Mutating a minibinder against a plasmid stabilization protein

The starting design is a 67-residue minibinder with three helices, and its target is a plasmid stabilization protein from Xanthomonadaceae.

Target sequence: MNYRVQFTPAALDQLDALEEFIEAAGLPIATSRYSEAIVAYCETFALFPLRGVKRDDILPGVRMTHFKSRTVISLRVDEDNHVVSILGVFYGGQDYEAVLREPASD

Starting binder: MSREELIELLEEIRDEFADSLANPEEFAREYAPDASDEERAQAISEYKQKAKEQIAFLEAEIELLRQ

In silico complex, binder last:
Amino acid sequence: MNYRVQFTPAALDQLDALEEFIEAAGLPIATSRYSEAIVAYCETFALFPLRGVKRDDILPGVRMTHFKSRTVISLRVDEDNHVVSILGVFYGGQDYEAVLREPASD
Amino acid sequence: MSREELIELLEEIRDEFADSLANPEEFAREYAPDASDEERAQAISEYKQKAKEQIAFLEAEIELLRQ
């Protein structure tokens, strides 16, 4: 029943970059890292894995979950092995289609 | 990243958790359609606890950021 949720290196880099931006801006220190709220949300995909809308036009097999404003989470679901892979976390109006189509990552 | 952009991000996450709690059984049927009724009920229970904890955290942090 429960899927395993994993983050790609690119998604982890995006989360680290968010925390670096917050630290550089001198914003108040939370009791935990602000990116952990994003991680906690993504971890619910273990319970409800078939999230988002299929966007094979951007990248084969990708699904996109749009939040109410500008945040978008991209993922793939391997139903045979019960794995959800978080491919990217995009906030602040980032051009996620351009990023996902870049050939640099595995 | 500005304070306003961080607030917006936290509000988006809070709203995603809050919206799913409005009708958790429909949410579970839509996004875990292959689960049994028992599996969905357990997942709903686990999700509700996590969502409530995250909403409380996010609301507190948003309030601090607005001060």

The binder's first helix lies along the target's Tyr34, Ile38 and Tyr41 and reaches the loop from Phe67 to Thr71. Its second and third helices gather around the target's Phe48, with the third continuing past Thr44 and Ala37. All structures and binding effects here, however plausible, are computed and not measured. Each variant is compared with the parent sequence, meaning the best design so far, and every mutation is in the binder.

1. True or false: Leu9Gly strengthens binding? True, predicted binding improves. Leu9 packs against the target's Leu18, Ile38 and Thr71, whereas glycine only grazes its Tyr34 and Arg70. Nearby, the binder's Met1, Glu5 and Leu10 gain contacts with the target's Tyr34, Arg70 and Arg33 respectively, so removing bulk may let the first helix settle better. This variant becomes the parent sequence.

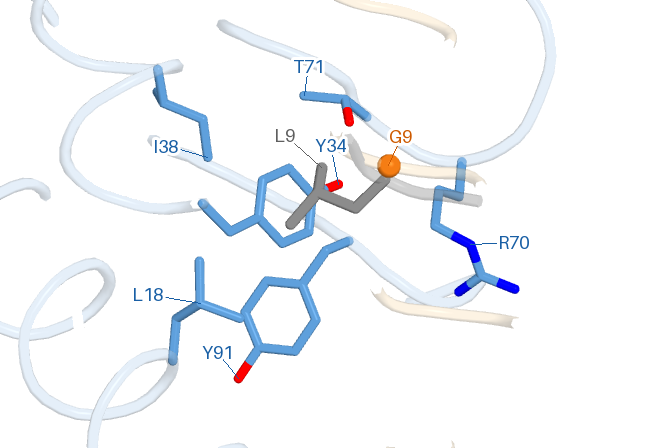
Leu9Gly near the target's Leu18, Tyr34, Ile38, Arg70 and Thr71, with the old side chain gray, the new one orange and target residues blue. The close-ups each come from a single predicted structure, whose polar contacts are dashed; only those that persist from model to model count as bonds in the text.

2. What is the expected outcome of Glu12Asp? Probably diminished binding. Glu12 hydrogen-bonds to the target backbone at Ser69, Arg70 and Thr71, and to the Thr71 side chain. Aspartate keeps the charge but makes none of these bonds, resting against the target's Phe67 and Lys68. With the helix seated as it is, the shorter side chain seems to fall short.

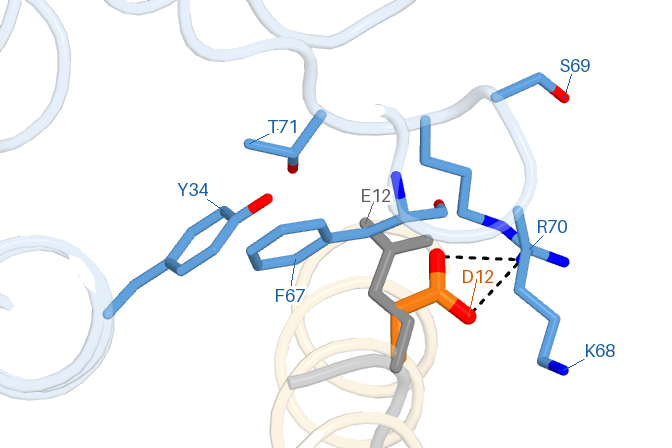
Glu12Asp beside the target loop from Phe67 to Thr71.

3. How would a binder differing from the parent sequence only by Glu61Asp compare? Its predicted affinity is about the same. Both acids touch the target's Arg33 and form a salt bridge with it, suggesting that this flexible partner accommodates either length. Glu61 stays.

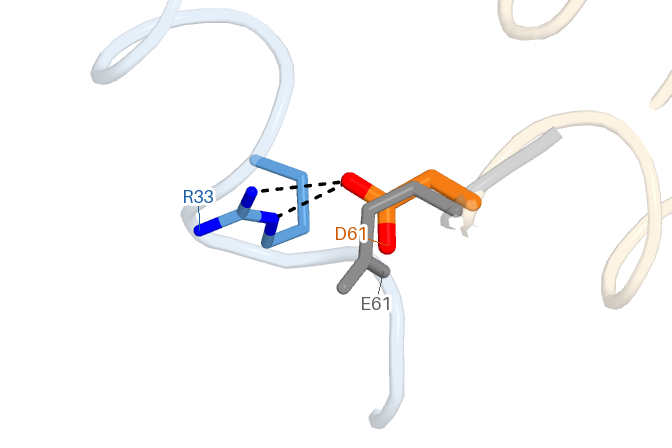
Glu61Asp with the target's Arg33.

4. Is it true that Ala43Ile strengthens binding? No, modelled binding gets weaker. Both side chains pack against the target's Leu47 and Phe48, so the extra bulk finds no new partner, while the binder's distant Glu12 loses its hydrogen bonds to the target's Thr71. A branched residue in this snug spot may nudge the whole binder.

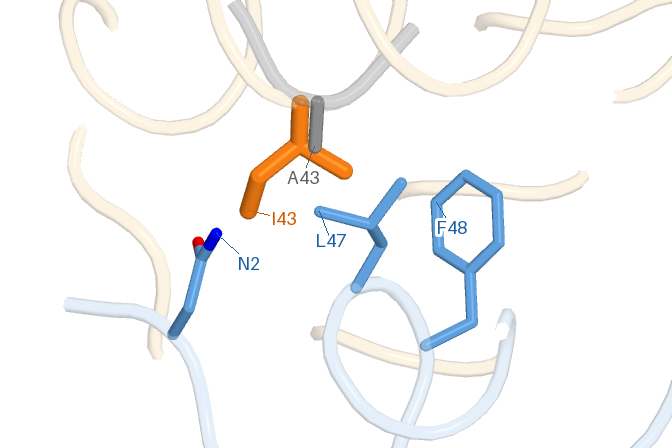
Ala43Ile against the target's Leu47 and Phe48.

5. What should we expect from Phe17Val together with Tyr31Asp? Probably much weaker binding. In the parent sequence, Phe17 lies on the target's Tyr41 and Thr44, and Tyr31 touches its Arg51 while making a backbone-to-backbone hydrogen bond with its Leu50. The variant has no reliable bound arrangement to inspect. Losing two aromatic rings is a plausible cause, but their shares cannot be separated.

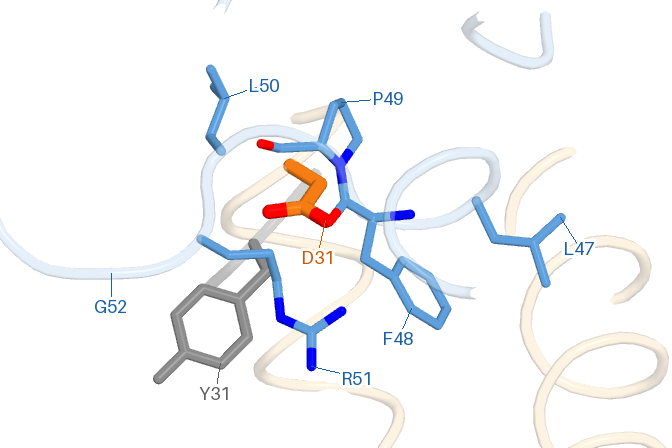
Tyr31Asp, with the variant laid onto the earlier design's pose, near the target's Phe48, Leu50 and Arg51.

6. Imagine a version carrying Glu5Asp and Glu46Gln: how would its affinity compare? It is predicted to be lower. Asp5 retains the salt bridge to the target's Arg70 but loses the packing that Glu5 adds, and Gln46 touches the target's Leu47 just as Glu46 does. The binder's Glu12 also loses its bonds to the target's Thr71. Neither mutation can be blamed individually.

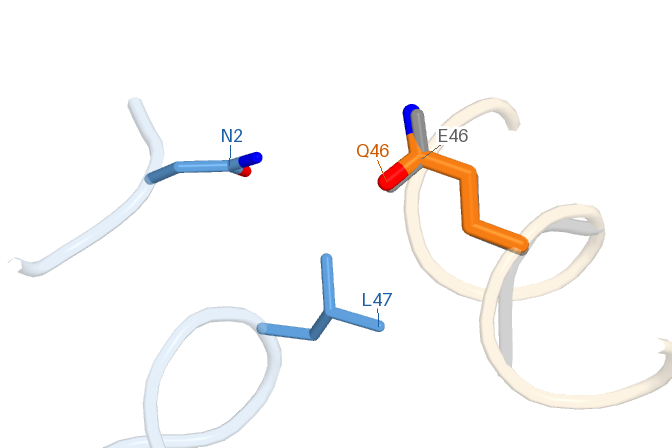
Glu46Gln near the target's Asn2 and Leu47.

7. True or false: Ile44Thr tightens binding? False, computed binding is essentially unchanged. Either residue only brushes the target's Phe48, so a polar side chain apparently costs little at this fringe position. The binder keeps Ile44.

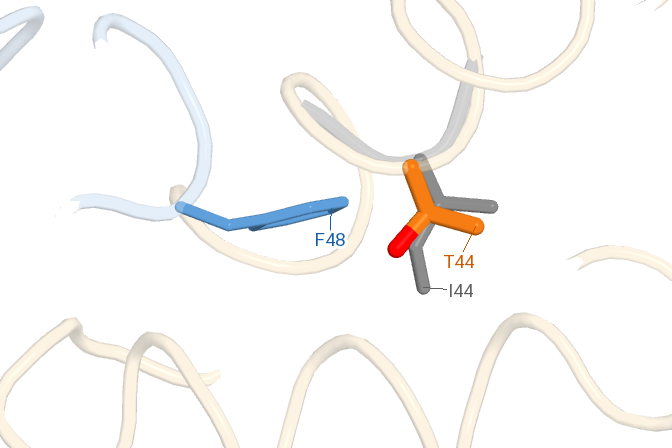
Ile44Thr beside the target's Phe48.

8. What is the expected effect of Arg3Asp? Probably weaker binding. Both residues touch the target's Leu27, but the binder's Met1 loses the target's Tyr34 and its Leu10 loses Arg33. A short, charged side chain may be a poorer neighbor for leucine than arginine's long stem, though the contacts do not settle the cause.

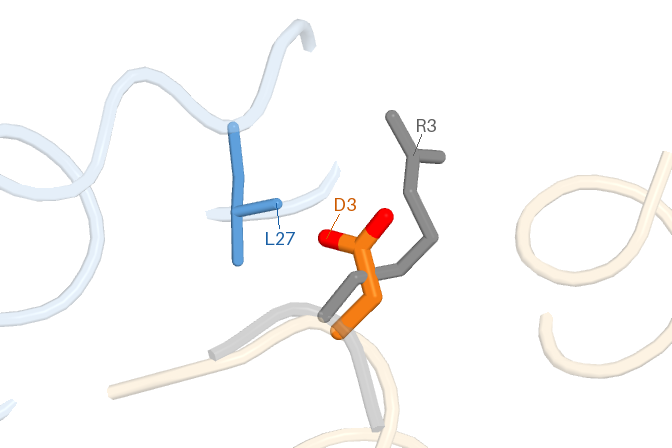
Arg3Asp next to the target's Leu27.

9. Suppose the only difference is Lys50Arg: how does affinity compare? It is predicted to be comparable. Lys50 has no lasting contact with the target, while arginine hydrogen-bonds to the backbone of the target's Glu43 and touches its Leu47. These additions bring no clear gain, perhaps because they must compete with water, and Lys50 stays.

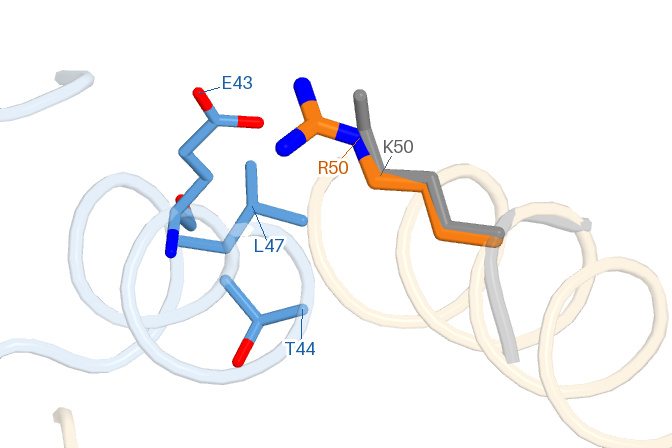
Lys50Arg near the target's Glu43, Thr44 and Leu47.

10. Is it true that Phe17Tyr improves binding? No, predicted binding stays about level. Tyrosine still packs on the target's Tyr41 and adds a hydrogen bond to that residue's backbone, but gives up the contact with its Thr44. The exchange seems roughly even, and Phe17 is retained.

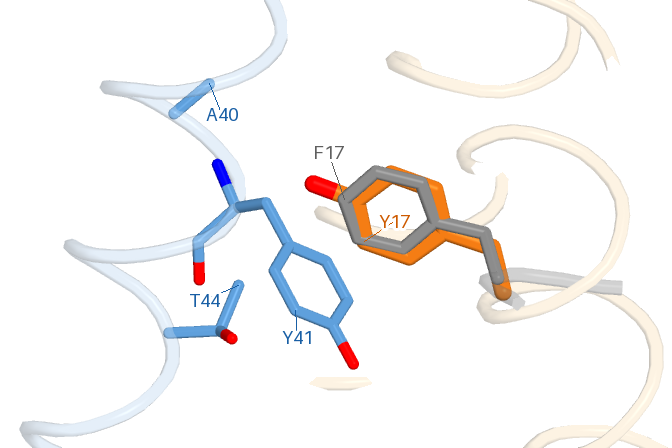
Phe17Tyr with the target's Ala40, Tyr41 and Thr44.

11. What is the likely outcome of Ser2Met combined with Tyr31Asp? Much weaker binding is predicted. Ser2 skims the target's Leu27, and methionine finds no stable partner. Asp31 forms a salt bridge with the target's Arg51 and touches its Phe48 and Leu50, but the backbone hydrogen bond to Leu50 disappears, as does the packing of the binder's Ala32 on Phe48. Both variants containing Asp31 fare very poorly, which casts suspicion on it, although neither tests it alone.

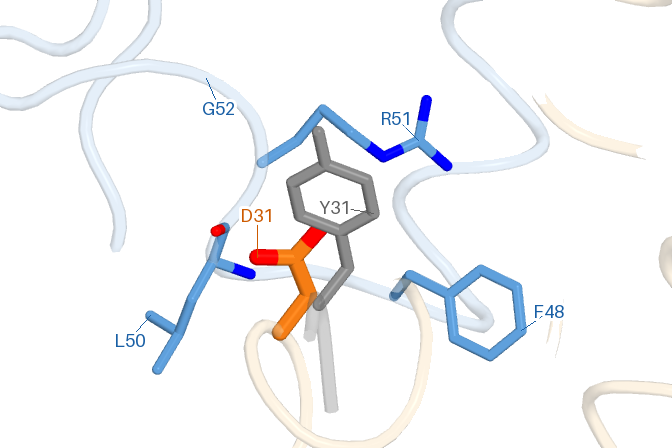
Tyr31Asp among the target's Phe48, Leu50 and Arg51.

12. Imagine the parent sequence with Glu8Ala and Glu12Lys: how would it compare? Its modelled affinity is far lower. Ala8 forfeits the salt bridge to the target's Arg70, and Lys12 touches its Phe67 and Lys68 with none of glutamate's hydrogen bonds. Trading two acids for a neutral and a positive residue probably suits this basic loop badly, but the effects are not separated.

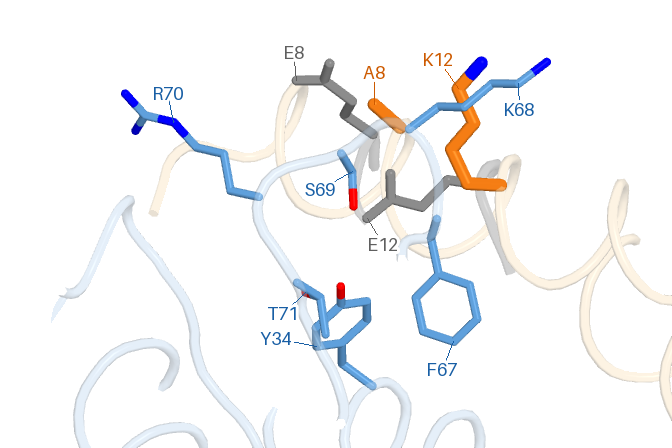
Glu12Lys and Glu8Ala beside the target loop from Phe67 to Thr71.

13. True or false: Glu12Gln strengthens binding? False, predicted binding weakens. Glutamine makes a hydrogen bond to the backbone of the target's Lys68 in place of glutamate's network with Ser69, Arg70 and Thr71. Since the two are similar in length, the loop appears to prefer a carboxylate, which can accept hydrogen bonds on both oxygens.

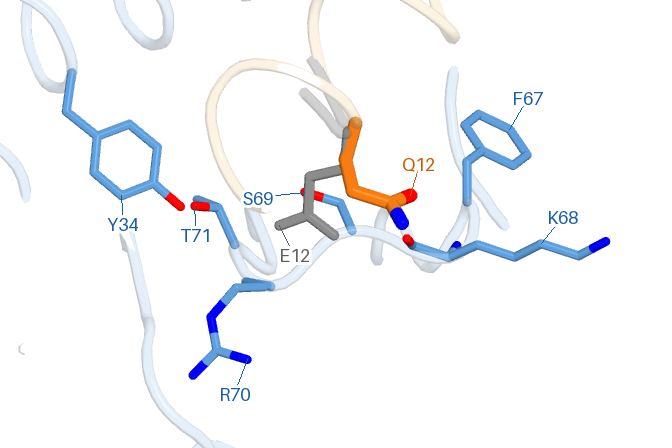
Glu12Gln with the target's Lys68, Ser69, Arg70 and Thr71.

14. What is expected of Leu6Lys with Glu16Gln? Probably diminished binding. Leu6 packs on the target's Ile22 and Tyr34, whereas lysine keeps only Ile22. Glu16 touches the target's Tyr41 and Phe67, whereas glutamine keeps only Tyr41. A charge on a greasy patch may be costly, but either mutation could be responsible.

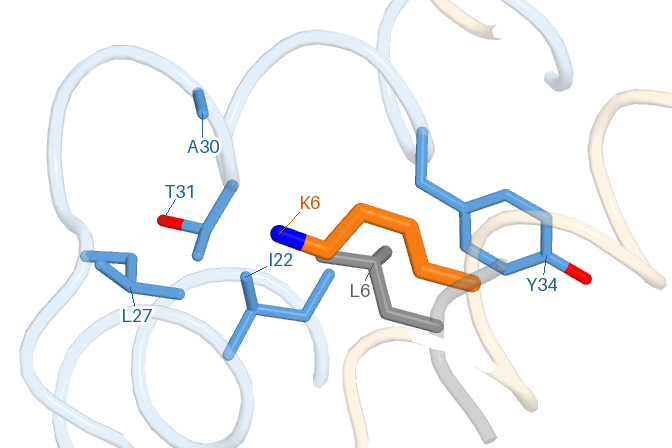
Leu6Lys near the target's Ile22, Leu27 and Tyr34.

15. How would a version differing only by Phe17Ile compare? Its computed affinity is lower. Isoleucine holds on to the target's Tyr41 but loses its Thr44, and the binder's Glu12 loses its bonds to the target's Thr71. Tyr17 suffers similar losses without a net penalty, so its ring or its extra hydrogen bond may supply something isoleucine lacks.

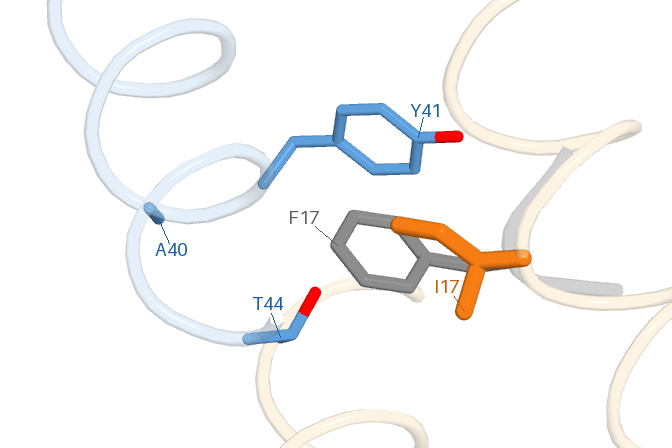
Phe17Ile with the target's Ala40, Tyr41 and Thr44.

16. Is it true that Tyr31His strengthens binding? Yes, binding is predicted to improve. Histidine preserves the contact with the target's Arg51 and the backbone-to-backbone bond with its Leu50, then adds packing on Phe48 and another hydrogen bond to the Leu50 backbone. A compact ring with a hydrogen-bonding nitrogen seems well matched to this loop. His31 joins Gly9 in the parent sequence.

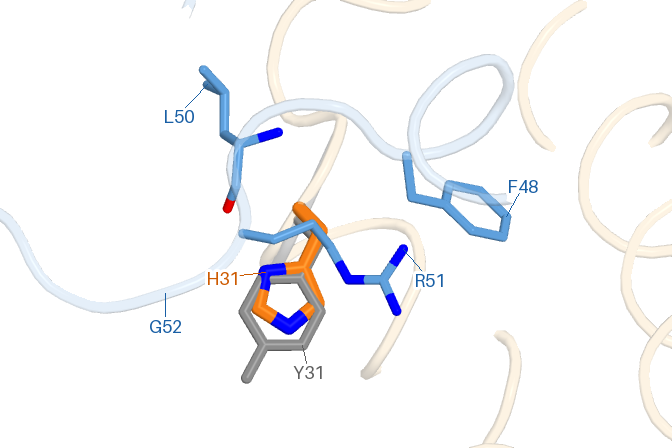
Tyr31His among the target's Phe48, Leu50 and Arg51.

17. What is the expected outcome of Glu12Asp now that His31 is present? Probably diminished binding. As before, aspartate rests on the target's Phe67 and Lys68 and loses the hydrogen bonds to Ser69, Arg70 and Thr71. The change in the second helix evidently does not bring it within reach.

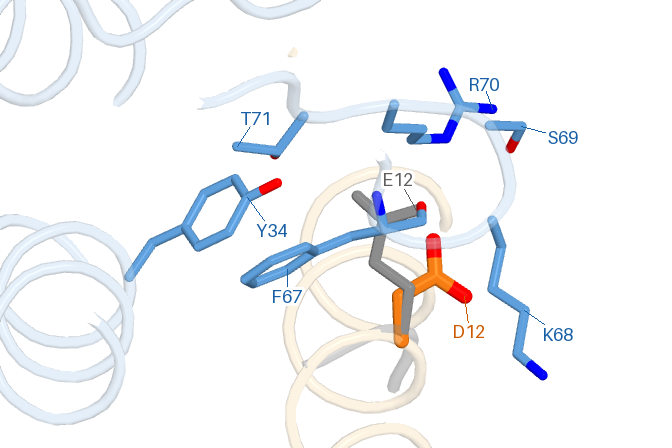
Glu12Asp near the target's Phe67, Lys68, Ser69, Arg70 and Thr71.

18. Imagine Glu12Asp paired with Glu16Gly: how would affinity compare? It is predicted to be higher. Gly16 gives up nearly all of glutamate's packing on the target's Tyr41 and Phe67, yet Asp12 now bonds to the backbone of Ser69, Arg70 and Thr71 and to both the Ser69 and Thr71 side chains. The backbone of the binder's Glu5 also gains a bond to the target's Arg70. Only Gly16 distinguishes this variant from the previous one, suggesting that it lets the helix approach closely enough for the shorter acid. Both mutations enter the parent sequence.

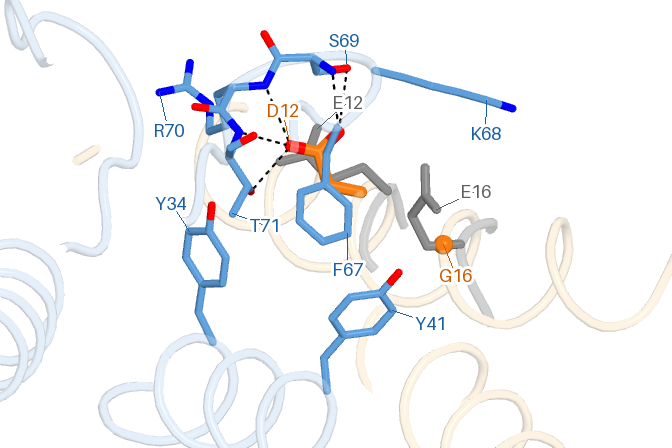
Glu12Asp and Glu16Gly with the target's Tyr41 and its loop from Phe67 to Thr71.

19. True or false: Gly16Tyr strengthens binding? False, predicted binding becomes much weaker. Tyrosine packs on the target's Tyr41 and Phe67, which glycine hardly reaches, but the binder loses both Glu8's salt bridge and Glu5's backbone bond to the target's Arg70. The large ring probably props the first helix out of its close fit, and Gly16 stays.

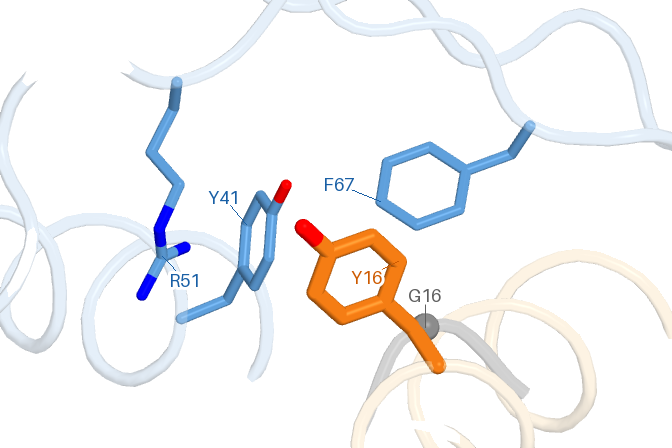
Gly16Tyr near the target's Tyr41, Arg51 and Phe67.

The best design overall carries Leu9Gly, Glu12Asp, Glu16Gly and Tyr31His. It is predicted to bind far better than the starting design, with a confidently modelled interface.

Final binder: MSREELIEGLEDIRDGFADSLANPEEFAREHAPDASDEERAQAISEYKQKAKEQIAFLEAEIELLRQ

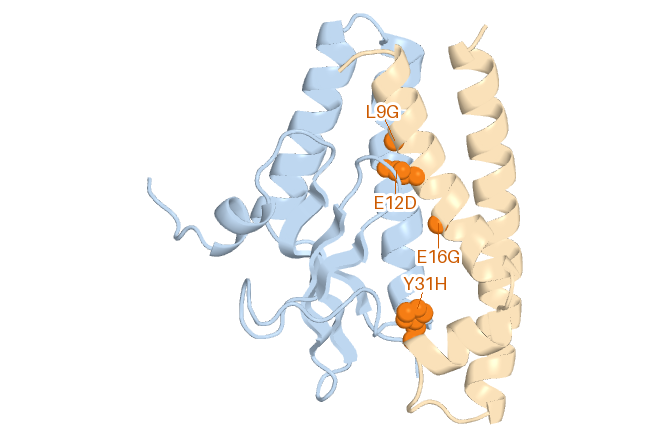
The final complex, with the target pale blue, the binder pale orange and side chains that differ from the start shown as orange spheres.

What does this target want from a binder? The predictions favor a first helix that sits close, with glycine at binder positions 9 and 16 and a carboxylate at 12 that reaches the target's Ser69 to Thr71. Aspartate serves there when paired with Gly16, while glutamate does better alongside Glu16. The binder's Glu5 and Glu8 complement the target's Arg70, and either acid at 61 suits its Arg33. The models also favor an aromatic ring at binder position 17 against the target's Tyr41, histidine at 31 against its Phe48 and Leu50, and a small residue at 43. The binder's Met1, Leu6, Leu10 and Ile13 supply nonpolar packing, while positions 44 and 50 tolerate the substitutions tried.

The predictions argue against bulk at binder positions 9, 16 and 43, glutamine at 12, isoleucine at 17 and aspartate at 3. Aspartate at 31 and lysine at 6 or 12 also look unfavorable, though they appear only in paired mutations. Above all, the models favor side chains sized to let the binder seat closely, even at the cost of some packing of their own.